Nanobody binding to the type IV pilin PilA

The target is the type IV pilin PilA from Enterobacteriaceae: MGIIAILSAIGIPAYENYLRKAALTDLLQTFVPYRTAIELCALDHGGLTPCDGGSNGIPSPTTTRYLSAMSVAKGVVTLTGQESLNGLGVTLTPTWDNAEGVTGWQRVCTITGNSALQQACEDVFRVK

The starting nanobody, numbered sequentially like the target, is: EVQLVESGGGLVQAGGSLRLSCVASGITISDHVMAWYRQPPGNERDWVATIIDDSTTYADSVKGRFTVSRDNAKNTLYLQMNSLEPEDTATYYCWDGGVLIWGQGTLVTVSS

Computed backbone of the complex, before any changes:
Amino acid sequence: MGIIAILSAIGIPAYENYLRKAALTDLLQTFVPYRTAIELCALDHGGLTPCDGGSNGIPSPTTTRYLSAMSVAKGVVTLTGQESLNGLGVTLTPTWDNAEGVTGWQRVCTITGNSALQQACEDVFRVK
Amino acid sequence: EVQLVESGGGLVQAGGSLRLSCVASGITISDHVMAWYRQPPGNERDWVATIIDDSTTYADSVKGRFTVSRDNAKNTLYLQMNSLEPEDTATYYCWDGGVLIWGQGTLVTVSS
Repeated sequence: MGIIAILSAIGIPAYENYLRKAALTDLLQTFVPYRTAIELCALDHGGLTPCDGGSNGIPSPTTTRYLSAMSVAKGVVTLTGQESLNGLGVTLTPTWDNAEGVTGWQRVCTITGNSALQQACEDVFRVK
Repeated sequence: EVQLVESGGGLVQAGGSLRLSCVASGITISDHVMAWYRQPPGNERDWVATIIDDSTTYADSVKGRFTVSRDNAKNTLYLQMNSLEPEDTATYYCWDGGVLIWGQGTLVTVSS
């Protein structure tokens, strides 16, 4: 019946977008302890070069329901999504200032052929 | 066209050794963060080791037994696994953190 089909077509995209943003928020919360640890590592060492995952107070890489792989390399955090975030990559790069330390973070969201997920990632990961 | 292919898995007795290889094609891995993950049967994928330039880090469960290394001339990542235990039984996956791709995995079975 056309009424049921119309309601399904409207409701399913909105629900999928909600689920994407919820999963991205969970991914962002996973990132937060690494952000804090990296900022402290960089202050402690006067730079980002030694600030790798599993060293200098930075937690080891982890996996979660929505995170299949990650790394911290010289302060740069890389996250690979899974489940509803399948195919998503997020790269978070600290901005280093010799006088001020880490002053901000730049985000790059990478996915092929899914502009809705790209936009949702950019919306959720608004780091400064 | 860009891919990572793991090899070197198999059946080995406890206390034995294996070396896994991950050959990259379509990309150059020399500047990339590379890592090994493993998925034990019926369990979640777990981090094993990461290499960044010449720096390596390891999960506590494998420290002192496993060594990750890279041969940039062969565009290949290695995992040397010594003193293998039945708990090391898993499918081992290579991950490239520069382009965010996975290999297909190679099965390691450690018998008691």

All structures and binding outcomes here are computed predictions, with no experimental measurements behind them.

The first step changes valine 33 to threonine in the binder's CDR1 loop and isoleucine 52 to histidine in CDR2. This mutant should bind more avidly than the starting nanobody, and it becomes the working design. Ile52 packs against the target's Asp52 and Ala73; histidine keeps that packing, reaches Lys74 and hydrogen bonds to the aspartate. Thr33 only grazes the target's Ser71 and Ala73, whereas valine rests on Ser71. The binder's Trp102 also gains a hydrogen bond to target Ser68. Histidine plausibly suits this charged patch, though the two replacements are not separated here.

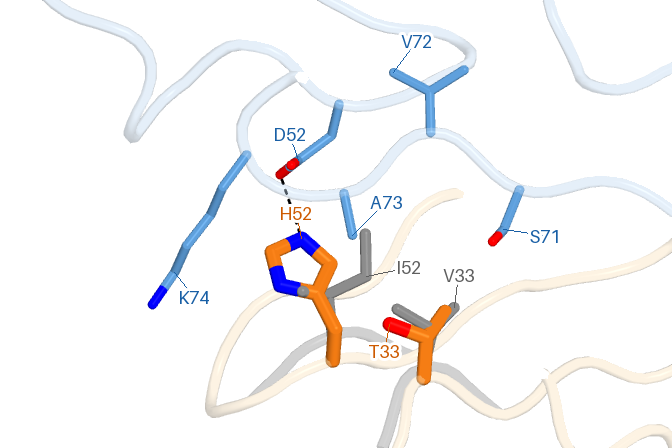
Isoleucine 52 to histidine and valine 33 to threonine near the target's Asp52, Ser71, Ala73 and Lys74, with old side chains gray, new ones orange and target residues blue. Each close-up shows one of several predicted models, with close polar atoms joined by dashes; the description keeps to bonds found in a majority of the models.

Following the replacement of threonine 50 with glycine in CDR2, the complex is predicted to be far less stable, and the working design stands. Thr50 only brushes the target's Pro61, yet the mutant has no reliable binding pose. So faint a contact does not explain the loss; glycine may make the binder's own backbone too flexible.

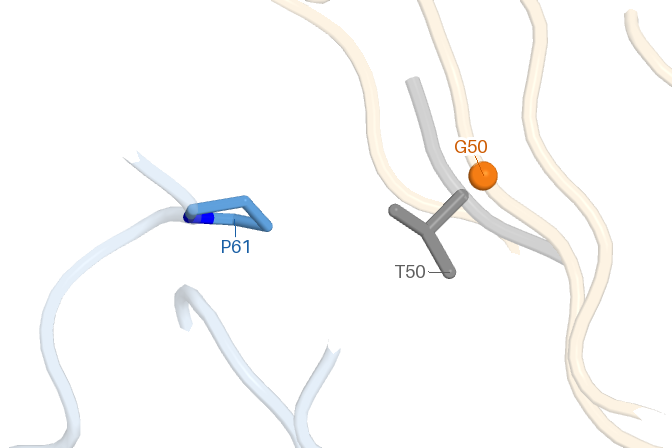
Threonine 50 to glycine beside the target's Pro61.

Changing leucine 100 to histidine in CDR3 leaves the binder's modelled hold on the target far tighter, and His100 joins the working design. Leucine lies against the target's Thr78 and Gly89. Histidine packs on Thr80 and Gly89 and hydrogen bonds to Thr80 and the backbone of Leu79. These strands apparently reward a side chain that can both cover them and pair with their polar groups.

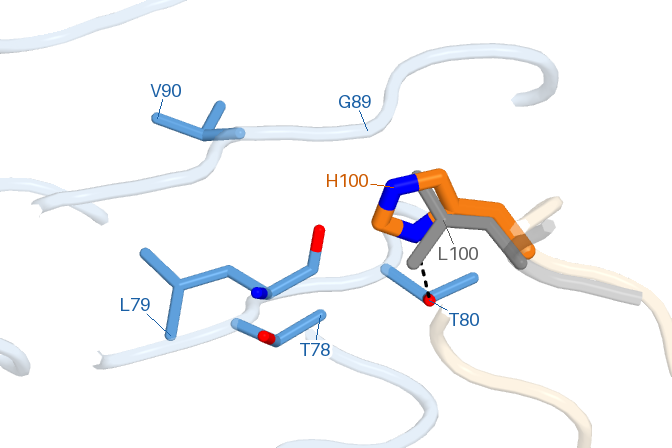
Leucine 100 to histidine among the target's Thr78, Leu79, Thr80 and Gly89.

There is reason to expect that returning histidine 52 to isoleucine makes binding weaker, so histidine stays. Isoleucine packs on the target's Asp52 and Ala73 but misses Lys74, which the ring reaches. This isolates a benefit of His52, probably its polar surface beside charged residues, although its hydrogen bond to the aspartate does not appear in every model.

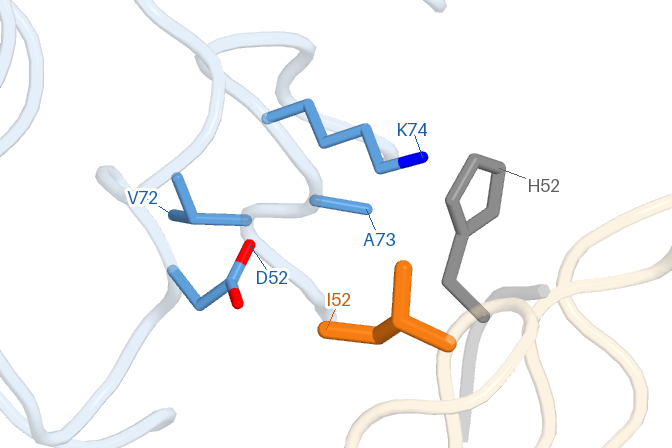
Histidine 52 to isoleucine near the target's Asp52, Ala73 and Lys74.

The glycine 98 to aspartate mutant, altered in CDR3, should bind about as well as the working design and is not adopted. Neither residue keeps contact with the target, so the new charge seems to have no partner.

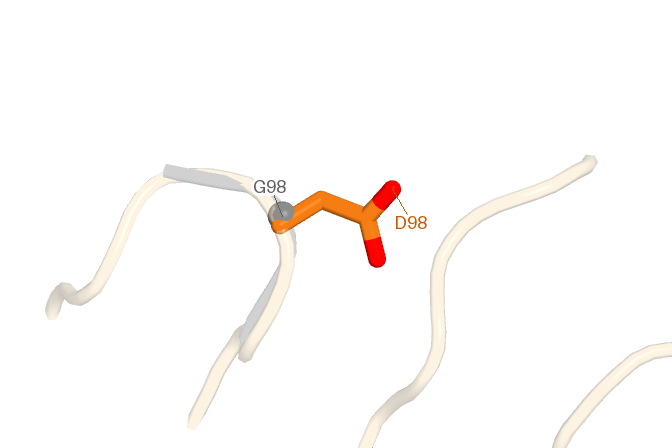
Glycine 98 to aspartate, with no target residue close enough to draw.

Following two CDR2 replacements, histidine 52 to valine and serine 55 to alanine, the complex is predicted to be less stable. Neither is kept. Valine touches the target's Ala73 but falls short of Lys74, and alanine cannot make the serine's hydrogen bond to target Asp52. The binder's Thr57 also loses its hydrogen bond to the backbone of target Gly53. Either replacement could be responsible.

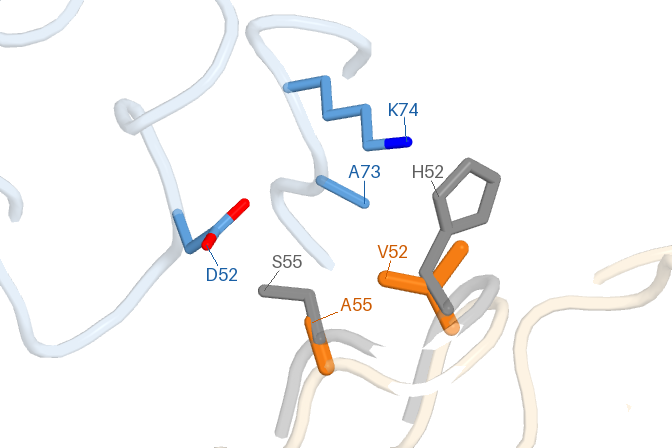
Histidine 52 to valine and serine 55 to alanine near the target's Asp52, Ala73 and Lys74.

Changing threonine 28 to serine in CDR1 together with glycine 98 to aspartate leaves the predicted hold much as it was, and the working design is unchanged. Neither position engages the target consistently, before or after, which probably accounts for the tolerance.

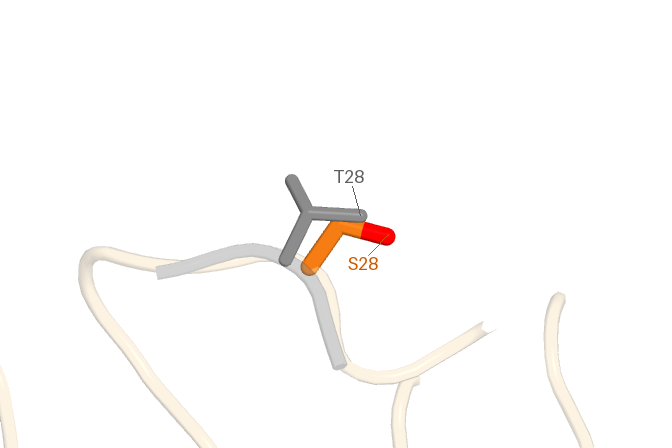
Threonine 28 to serine, with no target residue near enough to show.

Threonine 57 to alanine in CDR2, combined with glycine 97 to isoleucine in CDR3, is expected to make binding far weaker, and both are dropped. The mutant has no dependable pose. Alanine lacks the hydroxyl that lets threonine hydrogen bond to the backbone of target Gly53, while isoleucine adds branched bulk where glycine just skims target Thr78. A lost bond, crowding or both could be at fault.

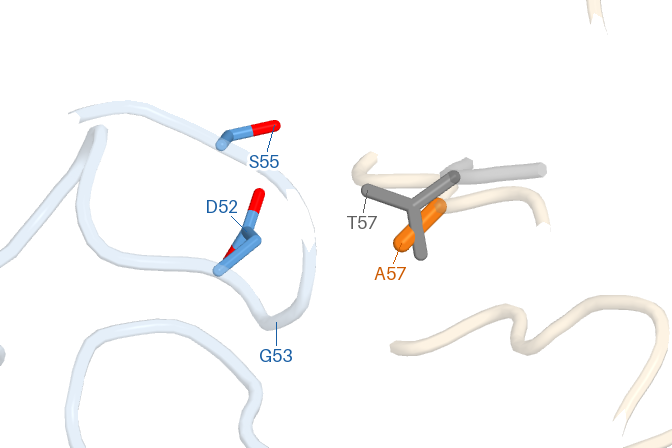
Threonine 57 to alanine beside the target's Asp52, Gly53 and Ser55.

The mutant with histidine 52 to alanine, glycine 98 to asparagine and histidine 100 to leucine should bind far less avidly than the working design, and is set aside. Ala52 retains only a faint touch on the target's Ala73. Leu100 rests on Gly89 but cannot hydrogen bond to Leu79 or Thr80, and Asn98 finds no steady partner. The binder's Trp102 loses its bond to target Ser68, and new packing of binder Asp53 on target Lys74 does not compensate. Given the earlier single replacements, removing the histidines is the likely cause.

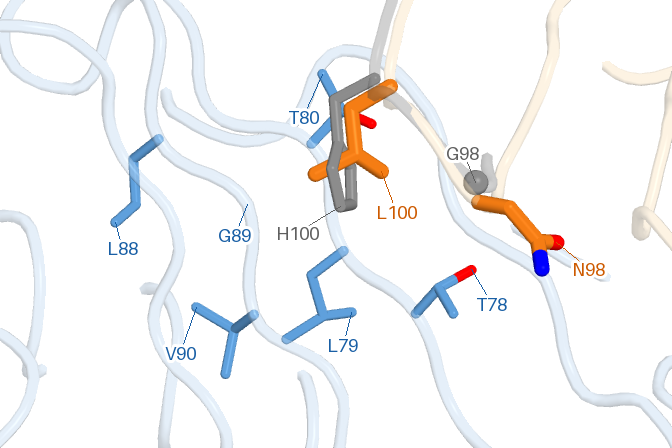
Histidine 100 to leucine and glycine 98 to asparagine, with the target's Thr78, Leu79, Thr80 and Gly89.

Following threonine 33 to histidine, serine 55 to phenylalanine and glycine 97 to threonine, the modelled complex is far less stable, and none is retained. No convincing pose emerges. All three side chains grow close to the target: position 33 by its Ser71 and Ala73, position 55 by its Asp52 and position 97 by its Thr78. Crowding is plausible but cannot be pinned on one site.

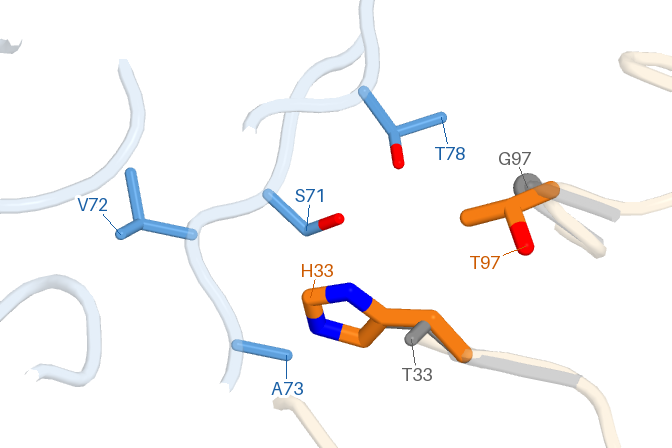
Threonine 33 to histidine and glycine 97 to threonine, laid onto the working design's pose near the target's Ser71, Ala73 and Thr78.

Changing aspartate 54 to isoleucine in CDR2 leaves the computed hold about as it was, so the working design stays. Neither side chain makes lasting contact with the target, and trading a charge for a hydrophobic group seems to matter little here.

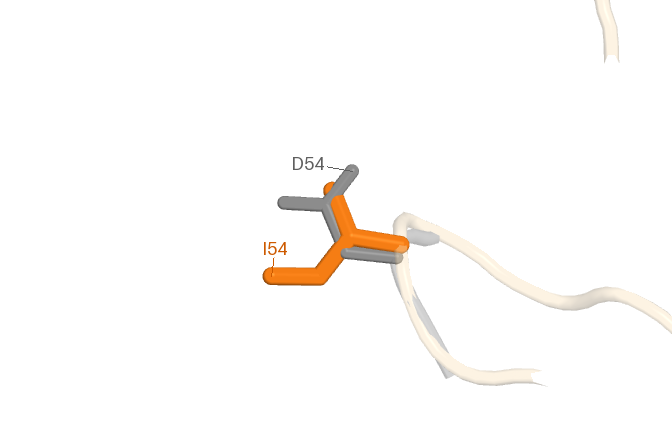
Aspartate 54 to isoleucine, with no target residue within drawing range.

There is reason to expect that threonine 57 to valine, tryptophan 95 to phenylalanine and glycine 97 to leucine together make binding far weaker. All are discarded, and the pose is uncertain. Trp95, in CDR3, spans the target's Ala69, Met70, Ser71, Thr78 and Thr80 and hydrogen bonds to Thr80; phenylalanine is smaller and lacks the ring nitrogen. Valine cannot supply the threonine's bond to target Gly53, and leucine may crowd Thr78. Any of these could contribute.

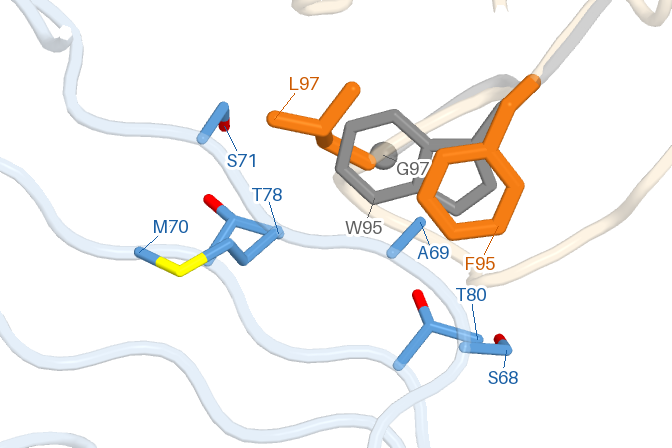
Tryptophan 95 to phenylalanine and glycine 97 to leucine, placed on the working design's pose by the target's Ala69, Met70, Ser71, Thr78 and Thr80.

The serine 55 to alanine and histidine 100 to proline mutant should bind far less avidly, and is not carried forward. Proline packs on the target's Thr80, Leu88 and Gly89 but offers no hydrogen bond to Leu79 or Thr80, suggesting again that packing alone serves this site poorly. Ala55 exchanges the bond to target Asp52 for contact with Lys74. As in the earlier Ala55 mutant, binder Thr57 loses its bond to target Gly53.

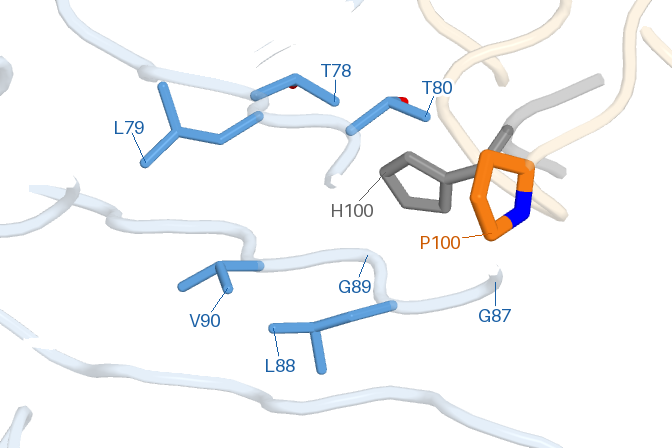
Histidine 100 to proline among the target's Leu79, Thr80, Leu88 and Gly89.

Following aspartate 54 to isoleucine, serine 55 to glycine and glycine 97 to alanine, the complex is predicted to be more stable, and all three enter the working design. Ala97 packs on the target's Thr78, which glycine only skims. Ile54 now reaches target Lys74, and binder Thr33 settles against target Ala73. Gly55 gives up the hydrogen bond to target Asp52, so that bond is dispensable in this setting. Since Ile54 alone changes little, glycine may let CDR2 reposition it, or the alanine's methyl group may fill a small gap; the step cannot tell these apart.

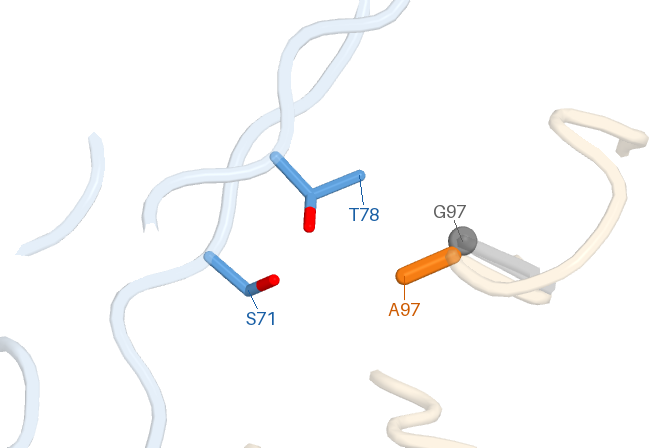
Glycine 97 to alanine beside the target's Ser71 and Thr78.

Changing threonine 33 to lysine leaves the predicted hold looser, and threonine remains. Thr33 simply packs on the target's Ala73, whereas lysine also packs on Ser71 and hydrogen bonds to Ser71, Thr78 and the backbone of Val76. The richer contacts do not explain the outcome. Confining a flexible, charged side chain may cost more than those bonds return.

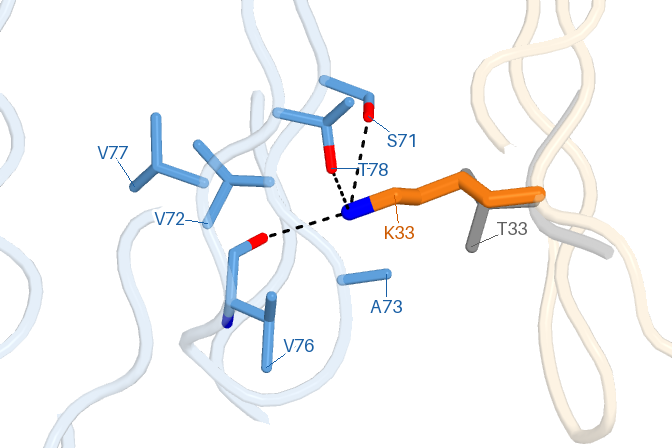
Threonine 33 to lysine near the target's Ser71, Ala73, Val76 and Thr78.

Histidine 52 to asparagine is expected to make binding far weaker, and is not taken up. Asparagine keeps the hydrogen bond to the target's Asp52 and the contact with Ala73, but loses the ring's packing on Asp52 and Lys74. Binder Thr57 also stops packing on that aspartate. Polarity alone appears insufficient, and the ring's breadth probably matters too.

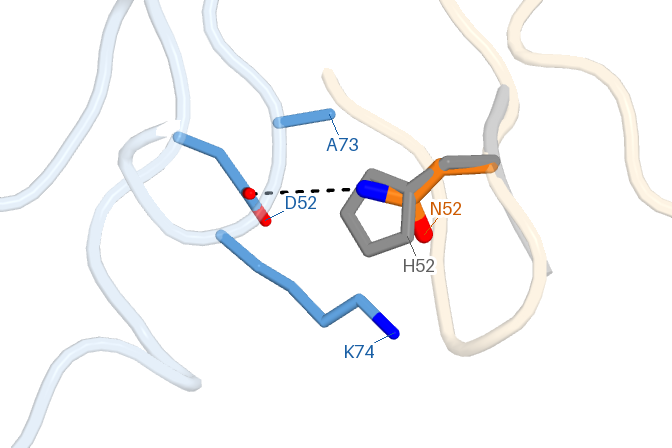
Histidine 52 to asparagine near the target's Asp52, Ala73 and Lys74.

The tryptophan 95 to arginine and histidine 100 to phenylalanine mutant should bind far less avidly than the working design, which stands. It has no trustworthy pose. Both original residues hydrogen bond to the target's Thr80 and pack on the strands around it. Arginine substitutes a flexible, charged chain for a broad ring, and phenylalanine keeps a ring without its polar atoms; their separate costs are unknown.

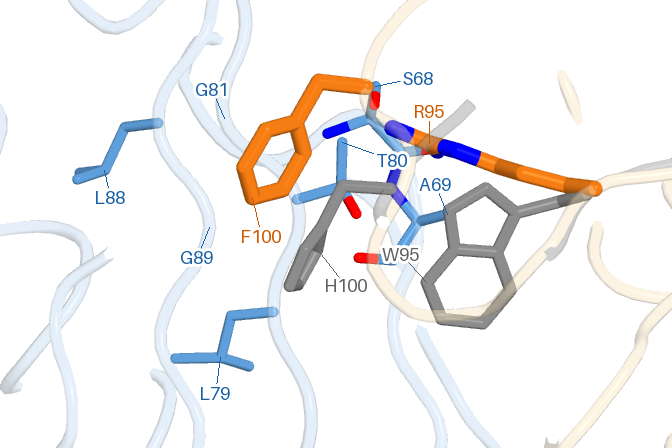
Histidine 100 to phenylalanine and tryptophan 95 to arginine, overlaid on the working design's pose near the target's Ser68, Ala69, Leu79, Thr80 and Gly89.

Following threonine 33 to tyrosine and, in CDR2, aspartate 53 to asparagine, the complex is predicted to be far less stable, and neither is kept. Tyrosine packs on the target's Ala73 as threonine does, adding bulk without new partners. Asparagine reduces the salt bridge with target Lys74 to a hydrogen bond. Both the lost charge pairing and the extra bulk may count.

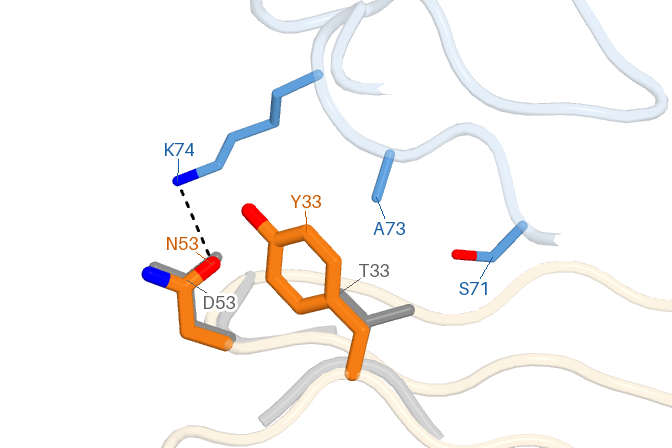
Threonine 33 to tyrosine and aspartate 53 to asparagine near the target's Ser71, Ala73 and Lys74.

The best design overall carries Thr33, His52, Ile54, Gly55, Ala97 and His100. It has a confidently modelled interface and is predicted to bind far better than the starting nanobody. Its sequence is: EVQLVESGGGLVQAGGSLRLSCVASGITISDHTMAWYRQPPGNERDWVATIHDIGTTYADSVKGRFTVSRDNAKNTLYLQMNSLEPEDTATYYCWDAGVHIWGQGTLVTVSS

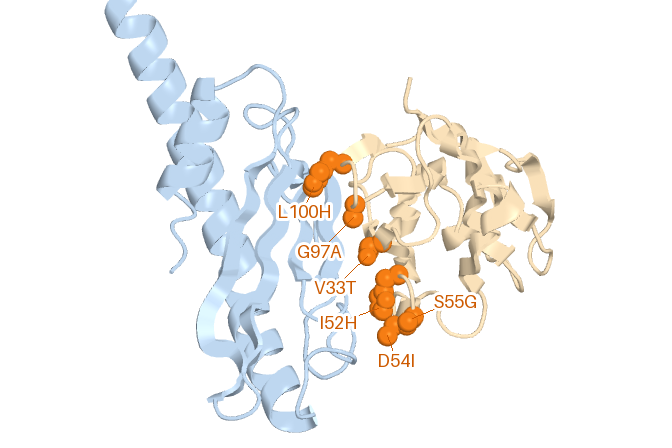
The whole final complex, with the target pale blue, the binder pale orange and side chains that differ from the start as orange spheres.

Against PilA, the predictions favor rings that both pack and hydrogen bond. The clearest cases are binder His100, by the target's Leu79, Thr80 and Gly89, and binder His52, by its Asp52, Ala73 and Lys74. The best design also keeps Trp95 across the central strands, Asp53 paired with target Lys74 and Thr57 bonded to the backbone of target Gly53, although these three are only ever replaced in combinations. The unvaried framework supplies the rest: Tyr37 meets the target's Thr63, Ala69 and Met70, Arg45 bonds through backbone to Thr63, Trp47 covers Ser60 and Pro61, and Trp102 meets Ser68 and Ala69.

Around these anchors, the predictions favor small residues: threonine at binder position 33, alanine at 97, and glycine at 55 alongside Ile54. They argue against nonpolar side chains at 52 or 100, asparagine at 52, lysine at 33 and glycine at 50. Rings at 33 and anything larger than alanine at 97 also look risky, though that evidence comes from combined replacements. Positions 28 and 98 make no steady contact and appear to offer little.